The target was a winged helix-turn-helix domain-containing protein from Eubacteriales, possibly a single domain of it.

Target sequence: MEIFLDERVVRKNGENIDLACKEFELLKLLVSNKGLALTREIILERVWGFDYLGETRTVDMHIQKIRKKLDLFNEIKTIYKIGYRLEID

Starting binder sequence: SPIPIRISPETKERIREYLVEKYKSLNSEEFDEDYLDWLLEVAIAADTLEDAIDFLLSEAEQARQSGKYVLYNLVMDAAKLIVEAALQ

This is the structural model for those sequences.
Amino acid sequence: MEIFLDERVVRKNGENIDLACKEFELLKLLVSNKGLALTREIILERVWGFDYLGETRTVDMHIQKIRKKLDLFNEIKTIYKIGYRLEID
Amino acid sequence: SPIPIRISPETKERIREYLVEKYKSLNSEEFDEDYLDWLLEVAIAADTLEDAIDFLLSEAEQARQSGKYVLYNLVMDAAKLIVEAALQ
Repeated sequence: MEIFLDERVVRKNGENIDLACKEFELLKLLVSNKGLALTREIILERVWGFDYLGETRTVDMHIQKIRKKLDLFNEIKTIYKIGYRLEID
Repeated sequence: SPIPIRISPETKERIREYLVEKYKSLNSEEFDEDYLDWLLEVAIAADTLEDAIDFLLSEAEQARQSGKYVLYNLVMDAAKLIVEAALQ
């Protein structure tokens, strides 16, 4: 998987994968913090902004879309009671 | 057409009680009531049934790929029960 930050493009197996704006920002956050569990609250703040009034469930819905689009079910771990962690070998 | 989620708090609690009874009796380290509570809250609050099911399948597949088969079965049962409740 290749992530082109300036172009806001993700490529997997030579194919461009179309991510929504917040899906890309969430993936970028996970990659920048690979190996660290990020809480849903921190993810919400960093991706949607400090004063976003929506529910943390928005994070969970974006995670499932990223997993599905990029086939990252084993790599994006749910850390129950905490949030999510990206594990890339 | 998207099918909205319309599951009452009472129905959610019945689903929760069923899953707790079934999976707590297995005395498995993979069972956690706080995880189950979170799982059901997220799924039932989804905008559509399709989003709820996609979320549940995402959690199930992560459990399967991690070798957590009791957890996988729990999440798949939750998905079945939510579909049944939403379509009534």

Every structure described here, and every gain or loss in binding, was a computational estimate rather than a measurement.

## Mutant 1

In D32E/D54Y/E61L/Q62L, binder Asp32 had rested on target Tyr80, and Asp54 had grazed Gln64 and Lys68. Binder Glu61 and Gln62 had met target Phe73, with Gln62 also reaching Arg67 and Lys77. The model predicted a weaker interface and gave no reliable pose, so the starting design remained the running best. Leucine at 62 may have suited its charged neighbors poorly.

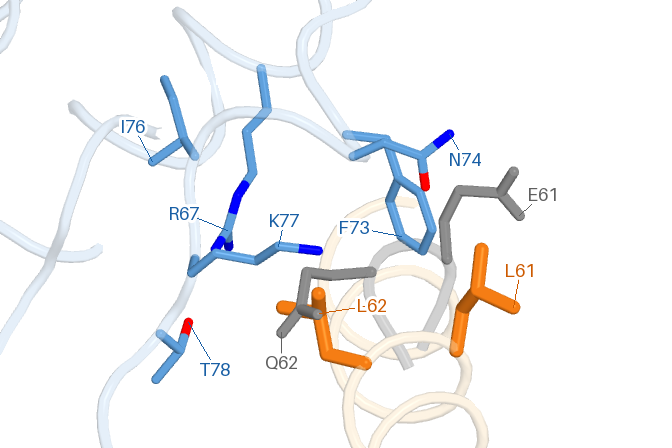
Q62L and E61L near target Arg67, Phe73 and Lys77, with old side chains gray, new ones orange and target residues blue. In every panel, a dashed line is a polar contact in that particular model; the discussion ignores those that don't recur across predictions.

## Mutant 2

W38Y/D51G/S58D/Q65K replaced binder Trp38, which had lain against target Arg40, Asp60 and Thr78, and Asp51, which had brushed Met61. Binder Ser58 and Gln65 had hydrogen-bonded to target Arg67 and the Asn74 backbone, respectively. The computed verdict was strongly destabilizing for binding. No dependable pose emerged, but tyrosine plausibly covered less surface than tryptophan.

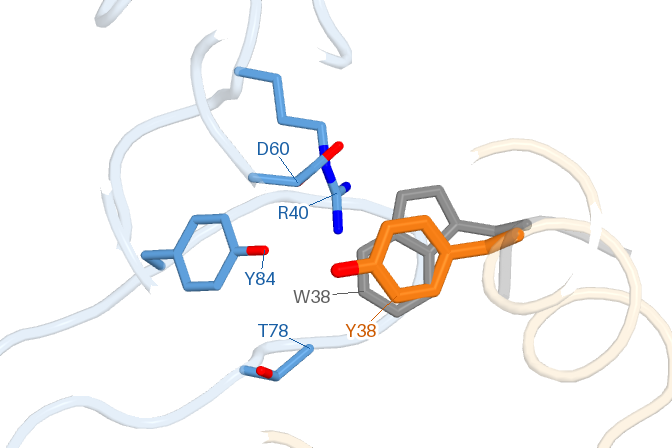
W38Y, overlaid on the earlier pose, near target Arg40, Asp60 and Thr78.

## Mutant 3

D34E/Y35L/E41Q/D51S altered binder Asp34, salt-bridged to target Lys81, and Tyr35, which had leaned on Tyr80. Binder Glu41 and Asp51 had made little or no contact. Predicted binding was tentatively reduced. The placement was uncertain, though losing an aromatic partner for target Tyr80 could have contributed.

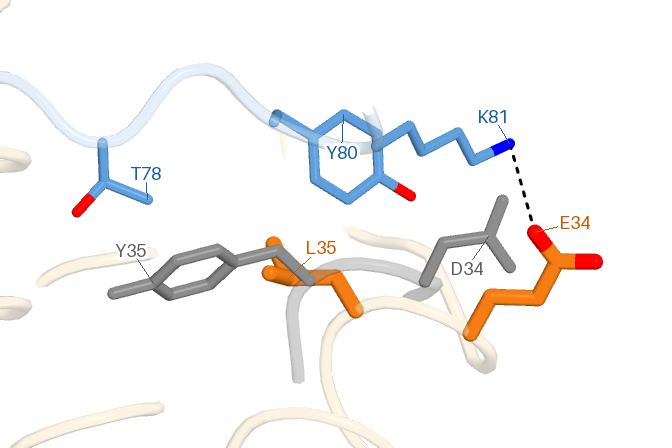
D34E and Y35L beside target Tyr80 and Lys81.

## Mutant 4

In A45D/I53V/E61Y/Y72A, binder Ala45 in helix 2 had just reached target Arg57, and Glu61 in helix 3 had touched Phe73. Binder Ile53 and Tyr72 had no steady target contacts. The mutant was predicted to outperform the running best and replaced it.

Binder Asp45 now formed a salt bridge with target Arg57, while Tyr61 lay against Phe73 and Asn74 and hydrogen-bonded to the latter. Elsewhere some packing shifted, and binder Asp32 and Glu50 gained salt bridges to target Lys81 and Lys68. Charge pairing and a ring able to hydrogen-bond probably helped, although neither mutation was tested alone.

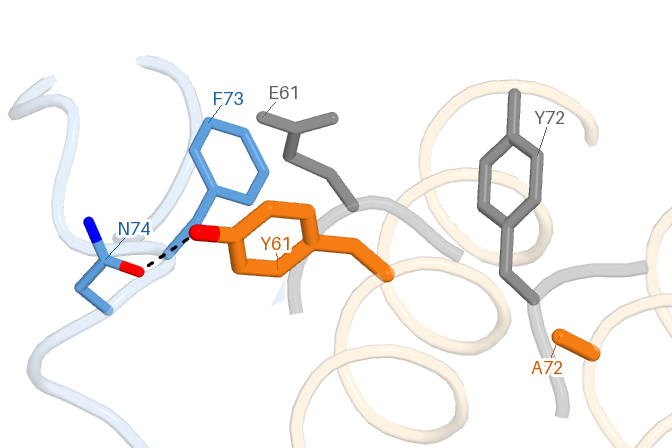
E61Y and Y72A, shown with target Phe73 and Asn74.

## Mutant 5

D51G/A63Y changed two helix 3 residues of the binder: Asp51, by then salt-bridged to target Lys65, and Ala63, at the edge of Tyr80. The model predicted a much weaker interface, with no trustworthy pose. Glycine removed a charge and may have loosened the helix, while the rigid tyrosine may have fitted poorly.

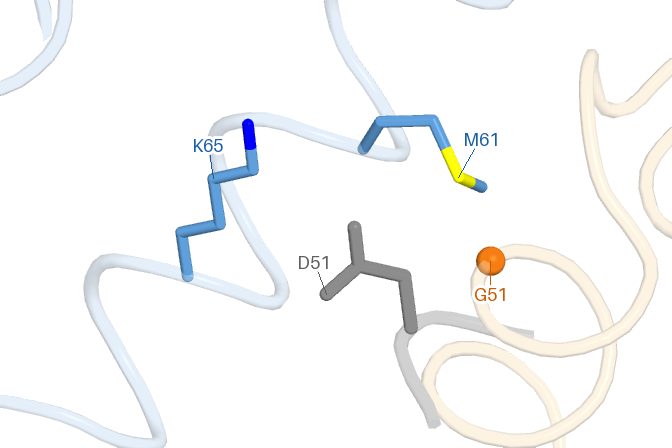
D51G near target Met61 and Lys65.

## Mutant 6

F55V/Y61F altered binder Phe55, which had covered target Met61, and Tyr61, the partner of Phe73 and Asn74. The pair was computed to be severely destabilizing for binding. The pose was unresolved, but valine offered less nonpolar surface, and phenylalanine lacked tyrosine's hydrogen-bonding hydroxyl.

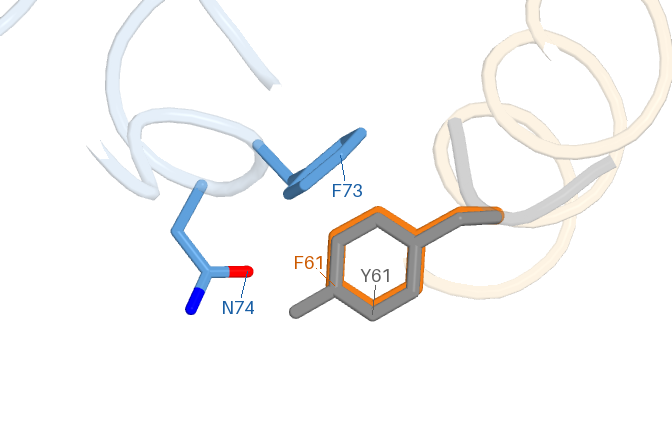
Y61F beside target Phe73 and Asn74.

## Mutant 7

In D54E/F55L, binder Asp54 had contacted target Gln64 and salt-bridged to Lys68, and Phe55 had sat on Met61. Binding was tentatively predicted to fall sharply, and the binder could not be placed with confidence. Since charge and nonpolar character were preserved, side-chain length or shape probably mattered.

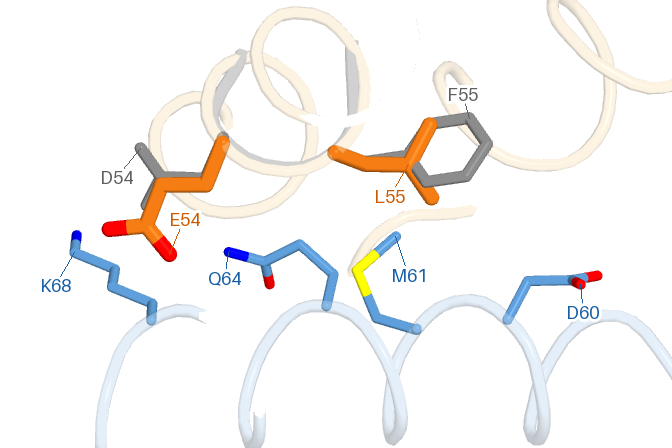
D54E and F55L, overlaid on the earlier pose, near target Met61, Gln64 and Lys68.

## Mutant 8

I5L/V42K/D54N/Y61E changed binder Ile5, outside the interface, and Val42, which had nestled against target Arg57 and Asp60. It also replaced binder Asp54 and Tyr61, partners of target Lys68 and Asn74. In the prediction, the mutant fell far below the running best and lacked a clear pose. A lysine near target Arg57 and a lost acid near Lys68 may both have hurt.

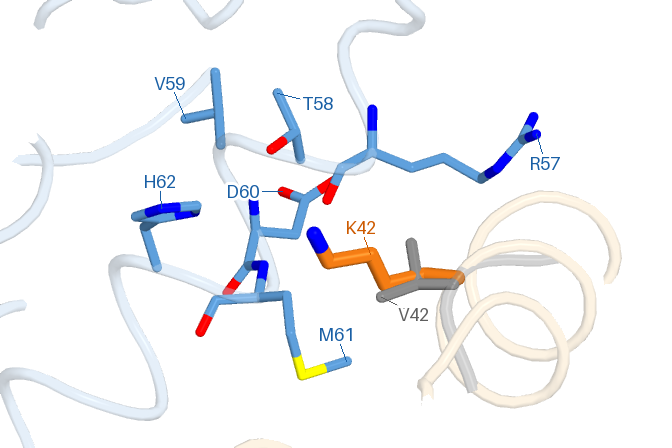
V42K, overlaid on the earlier pose, near target Arg57, Asp60 and Met61.

## Mutant 9

In D32Q/E59D, binder Asp32 had paired with target Lys81, while Glu59 had salt-bridged to Arg67 and hydrogen-bonded to Thr78. The modelled interface weakened greatly, leaving no reliable pose. Glutamine could not form a salt bridge, and aspartate may have been too short to serve both partners of Glu59.

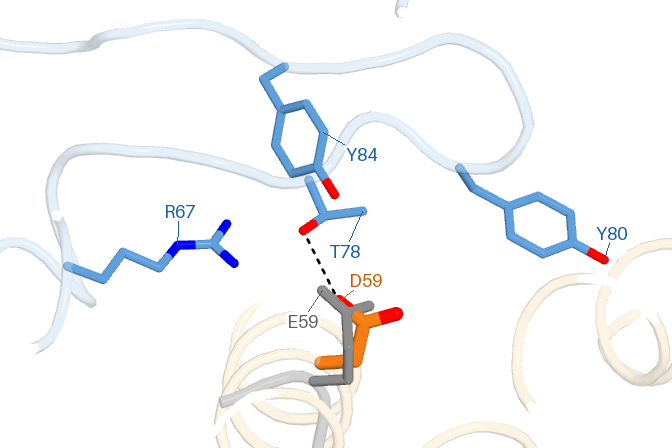
E59D near target Arg67 and Thr78.

## Mutant 10

W38Y/D45G/S58D/Y61E replaced binder Trp38, Ser58 and Tyr61, hydrogen-bonded respectively to target Asp60, Arg67 and Asn74, and Asp45, paired with Arg57. The predicted effect on binding was strongly destabilizing. With no settled pose and changes spread across both interface helices, the cause could not be narrowed down.

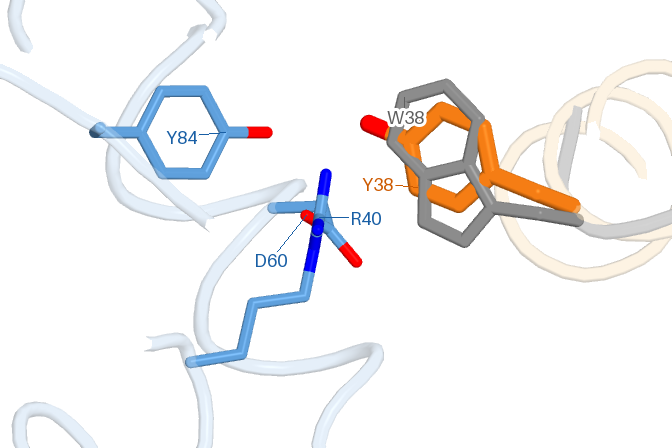
W38Y, overlaid on the earlier pose, near target Arg40, Asp60 and Tyr84.

## Mutant 11

In D51Q/F55W/E59I/A63V, binder Asp51 and Glu59 had bridged to target Lys65 and Arg67, Phe55 had met Met61, and Ala63 had skimmed Tyr80. Predicted binding was, tentatively, much reduced. No convincing pose resulted. Removing acids opposite a basic surface was a likely cost, and tryptophan may have added crowding.

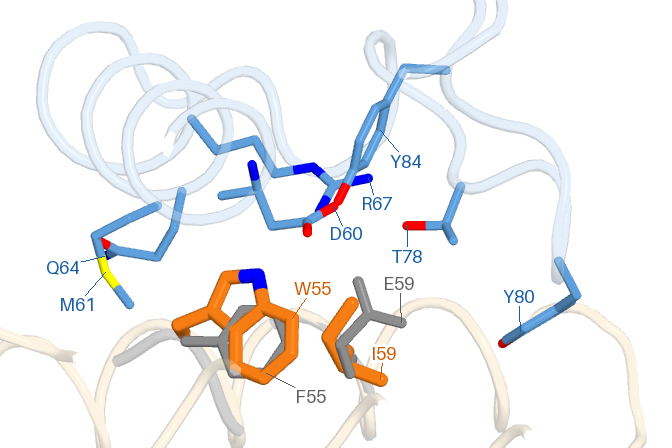
F55W and E59I, overlaid on the earlier pose, near target Met61, Arg67 and Thr78.

## Mutant 12

A63M/A78V enlarged two binder alanines: Ala63, which had scarcely reached target Tyr80, and Ala78 in helix 4, which had no steady target contact. The mutant was predicted to outperform the running best by a wide margin and took its place.

Binder Met63 touched target Thr78 and Tyr80 only lightly, and Val78 made no steady contact. Binder Gln62 gained packing against target Lys77 and Thr78, and Asp32 against Lys81, while Glu41 lost a salt bridge to Arg57. These changes hardly explained so large a gain. The added nonpolar bulk may have steadied the binder's fold, with flexible methionine fitting where tyrosine or valine might not.

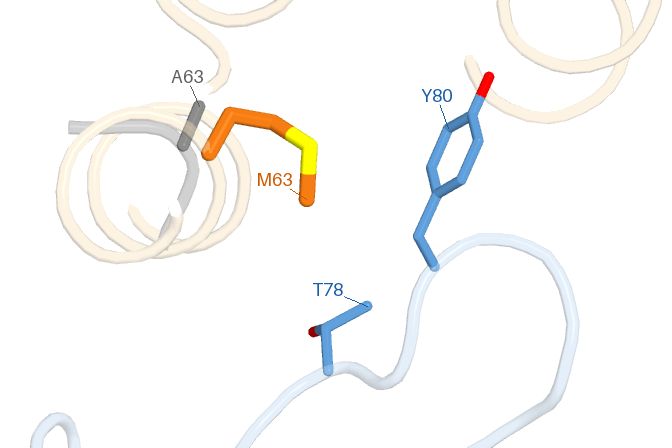
A63M near target Thr78 and Tyr80.

## Mutant 13

E50Y/Q62Y replaced binder Glu50, paired with target Lys68, and Gln62, which had hydrogen-bonded to Arg67 and the backbone of Phe73 and Thr78. The model predicted a far weaker interface and no dependable pose. Tyrosine probably could not reproduce the network of a compact amide, which both donates and accepts hydrogen bonds.

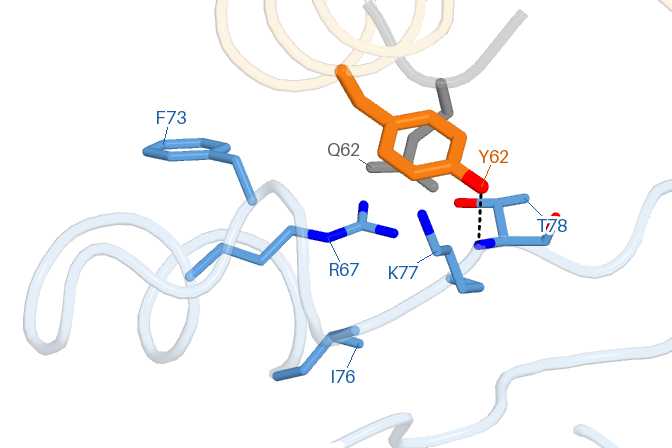
Q62Y among target Arg67, Phe73, Lys77 and Thr78.

## Mutant 14

In E50D/Q65Y, binder Glu50 had salt-bridged to target Lys68, and Gln65 had brushed Asn74. The computed verdict was destabilizing for binding. Binder Tyr65 found target Lys77, but Asp50 lost steady contact, suggesting that the shorter acid could not reach its partner.

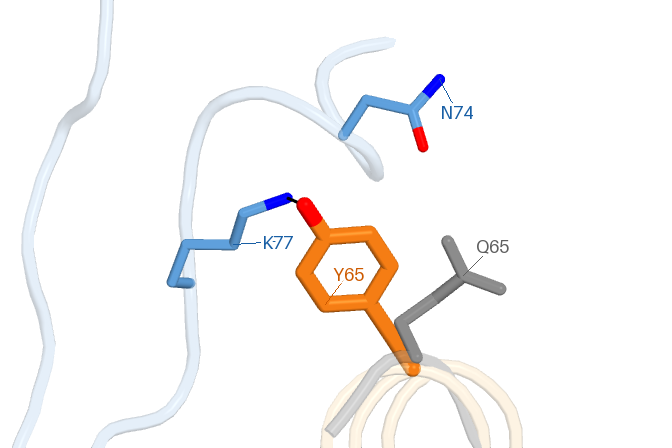
Q65Y near target Asn74 and Lys77.

## Mutant 15

E30I/Y61F/M63D/K68F changed binder Tyr61, hydrogen-bonded to target Asn74, and three binder residues around target Tyr80: Lys68 had rested on it, while Glu30 and Met63 had grazed it. Binding was tentatively predicted to drop steeply.

Binder Phe61 kept its packing but lost the hydrogen bond. Binder Ile30, Asp63 and Phe68 made no steady contacts, and Leu71 also left target Tyr80. Uncovering that ring probably outweighed a new bond from binder Gln62 to the target's Ile76 backbone.

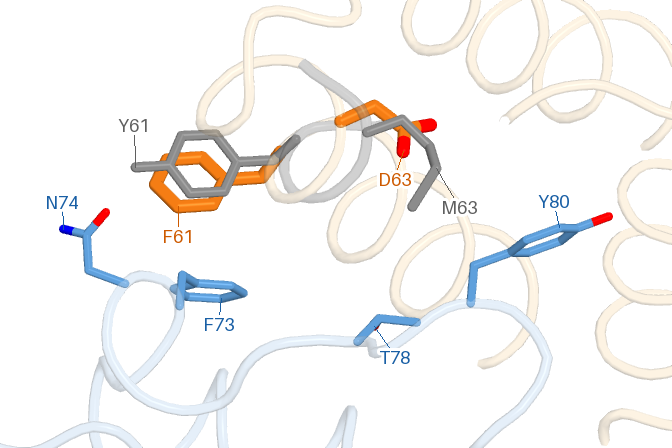
Y61F and M63D near target Phe73, Asn74, Thr78 and Tyr80.

## Mutant 16

In D32Y/Y35V/F55Q/Q62F, binder Asp32 had engaged target Tyr80 and Lys81, Tyr35 had met Tyr80, and Phe55 had covered Met61 and Gln64. Binder Gln62 had bonded to target Arg67 and nearby backbone. The mutant was predicted to underperform the running best badly, and its pose was undetermined. Phenylalanine at 62 had no hydrogen-bonding group, and the other mutations likely sacrificed charge pairing and packing.

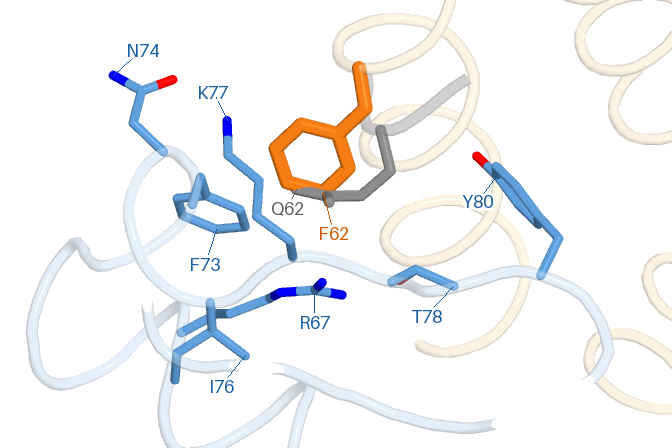
Q62F among target Arg67, Phe73, Lys77 and Thr78.

## Mutant 17

S58G/V75T altered binder Ser58, which had hydrogen-bonded to target Arg67 and touched Phe73, and Val75 in helix 4, which had no steady target contact. The model predicted a stronger interface, and this mutant became the running best.

Binder Gly58 only skimmed target Phe73 and Thr75 made no steady contact, but Val42 gained packing on target Met61. The serine's hydrogen bond thus appeared dispensable. A smaller residue may have let the binder settle closer, though the contacts left the reason unclear.

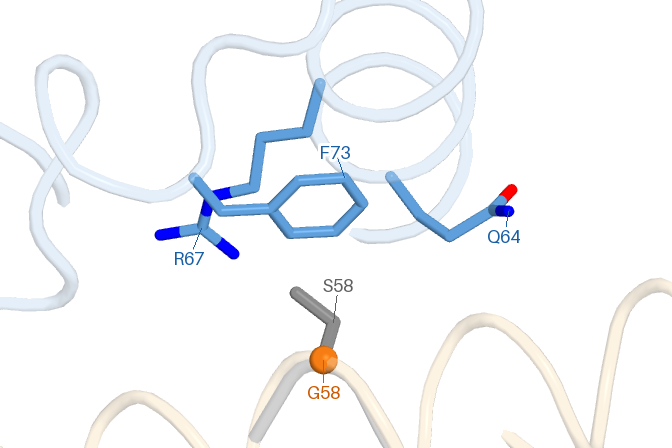
S58G near target Gln64, Arg67 and Phe73.

## Mutant 18

In D34Q/A46Q/K68N/L71F, binder Asp34 had barely reached target Lys81, Ala46 had sat against Met61, and Lys68 and Leu71 had flanked Tyr80. The set was computed to be heavily destabilizing for binding.

Binder Gln34 gained a hydrogen bond to target Lys81, and Gln46 and Phe71 retained their partners. However, binder Asn68 left target Tyr80, Val42 left Met61, and Asp54 left Gln64. The larger residue at 46 may have pushed its neighbors away from the target.

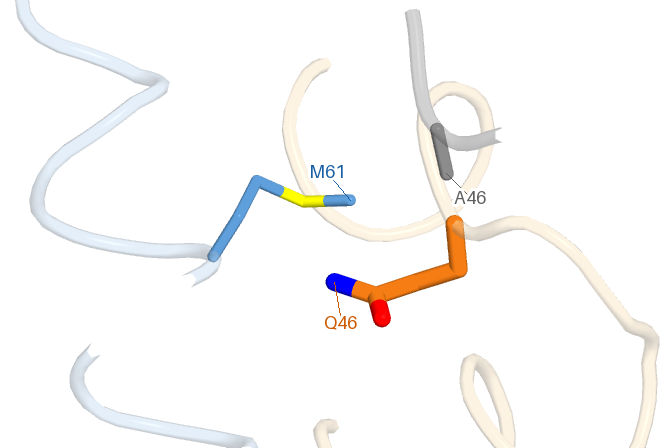
A46Q beside target Met61.

## Mutant 19

E41D/F55Y/G58Y/E59D changed binder Glu41 and Gly58, lightly touching target Arg57 and Phe73, respectively. Binder Phe55 had covered target Met61 and Gln64, and Glu59 had linked Arg67 and Thr78. Predicted binding was tentatively much lower, with no reliable pose. Crowding at 58 and a shortened acid at 59 were plausible causes.

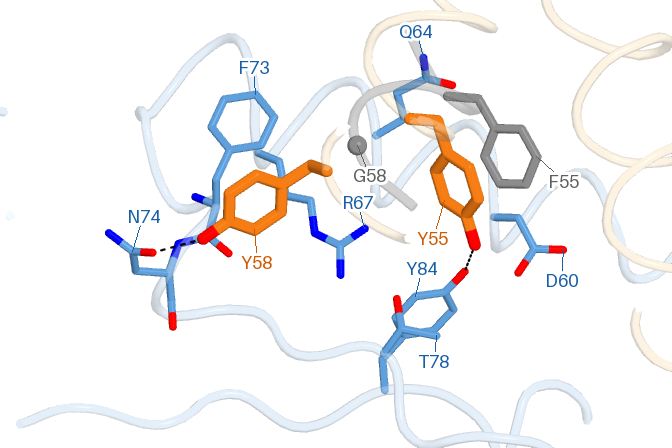
F55Y and G58Y, overlaid on the earlier pose, near target Asp60, Gln64, Arg67 and Phe73.

## The final design

The overall best was mutant 17, which carried A45D/I53V/S58G/E61Y/A63M/Y72A/V75T/A78V. It had a confidently modelled interface and was predicted to bind far better than the starting design.

Final binder sequence: SPIPIRISPETKERIREYLVEKYKSLNSEEFDEDYLDWLLEVAIDADTLEDAVDFLLGEAYQMRQSGKYVLANLTMDVAKLIVEAALQ

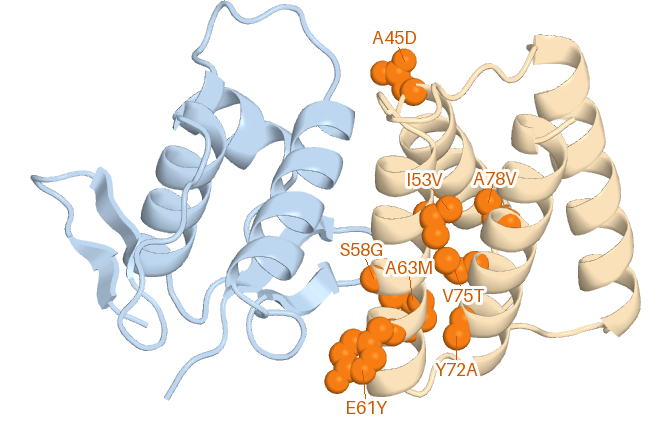
The final complex, with the target pale blue, the binder pale orange and side chains that differ from the start as orange spheres.

## What the predictions favored

The predictions favored acids facing the target's basic residues: binder Asp32, Asp45, Asp51 and Glu59 opposite target Lys81, Arg57, Lys65 and Arg67, and binder Glu50 and Asp54 opposite target Lys68. Length seemed to matter as well as charge.

Among these salt bridges, binder Trp38 lay on target Arg40 and Asp60, while binder Val42, Ala46 and Phe55 surrounded target Met61. Binder Tyr35, Lys68 and Leu71 covered target Tyr80. The preferred polar contacts came from binder Tyr61, bonding to target Asn74, and Gln62, bonding to target Arg67 and nearby backbone. The best design also had glycine at binder position 58, methionine at 63 and valine at 78.

Because mutations always came in groups, each preference remained an inference. The predictions argued against neutralizing or resizing the paired acids, replacing binder Trp38, Phe55, Tyr61 or Gln62, adding bulk at 46 or 58, and stripping contacts from target Tyr80.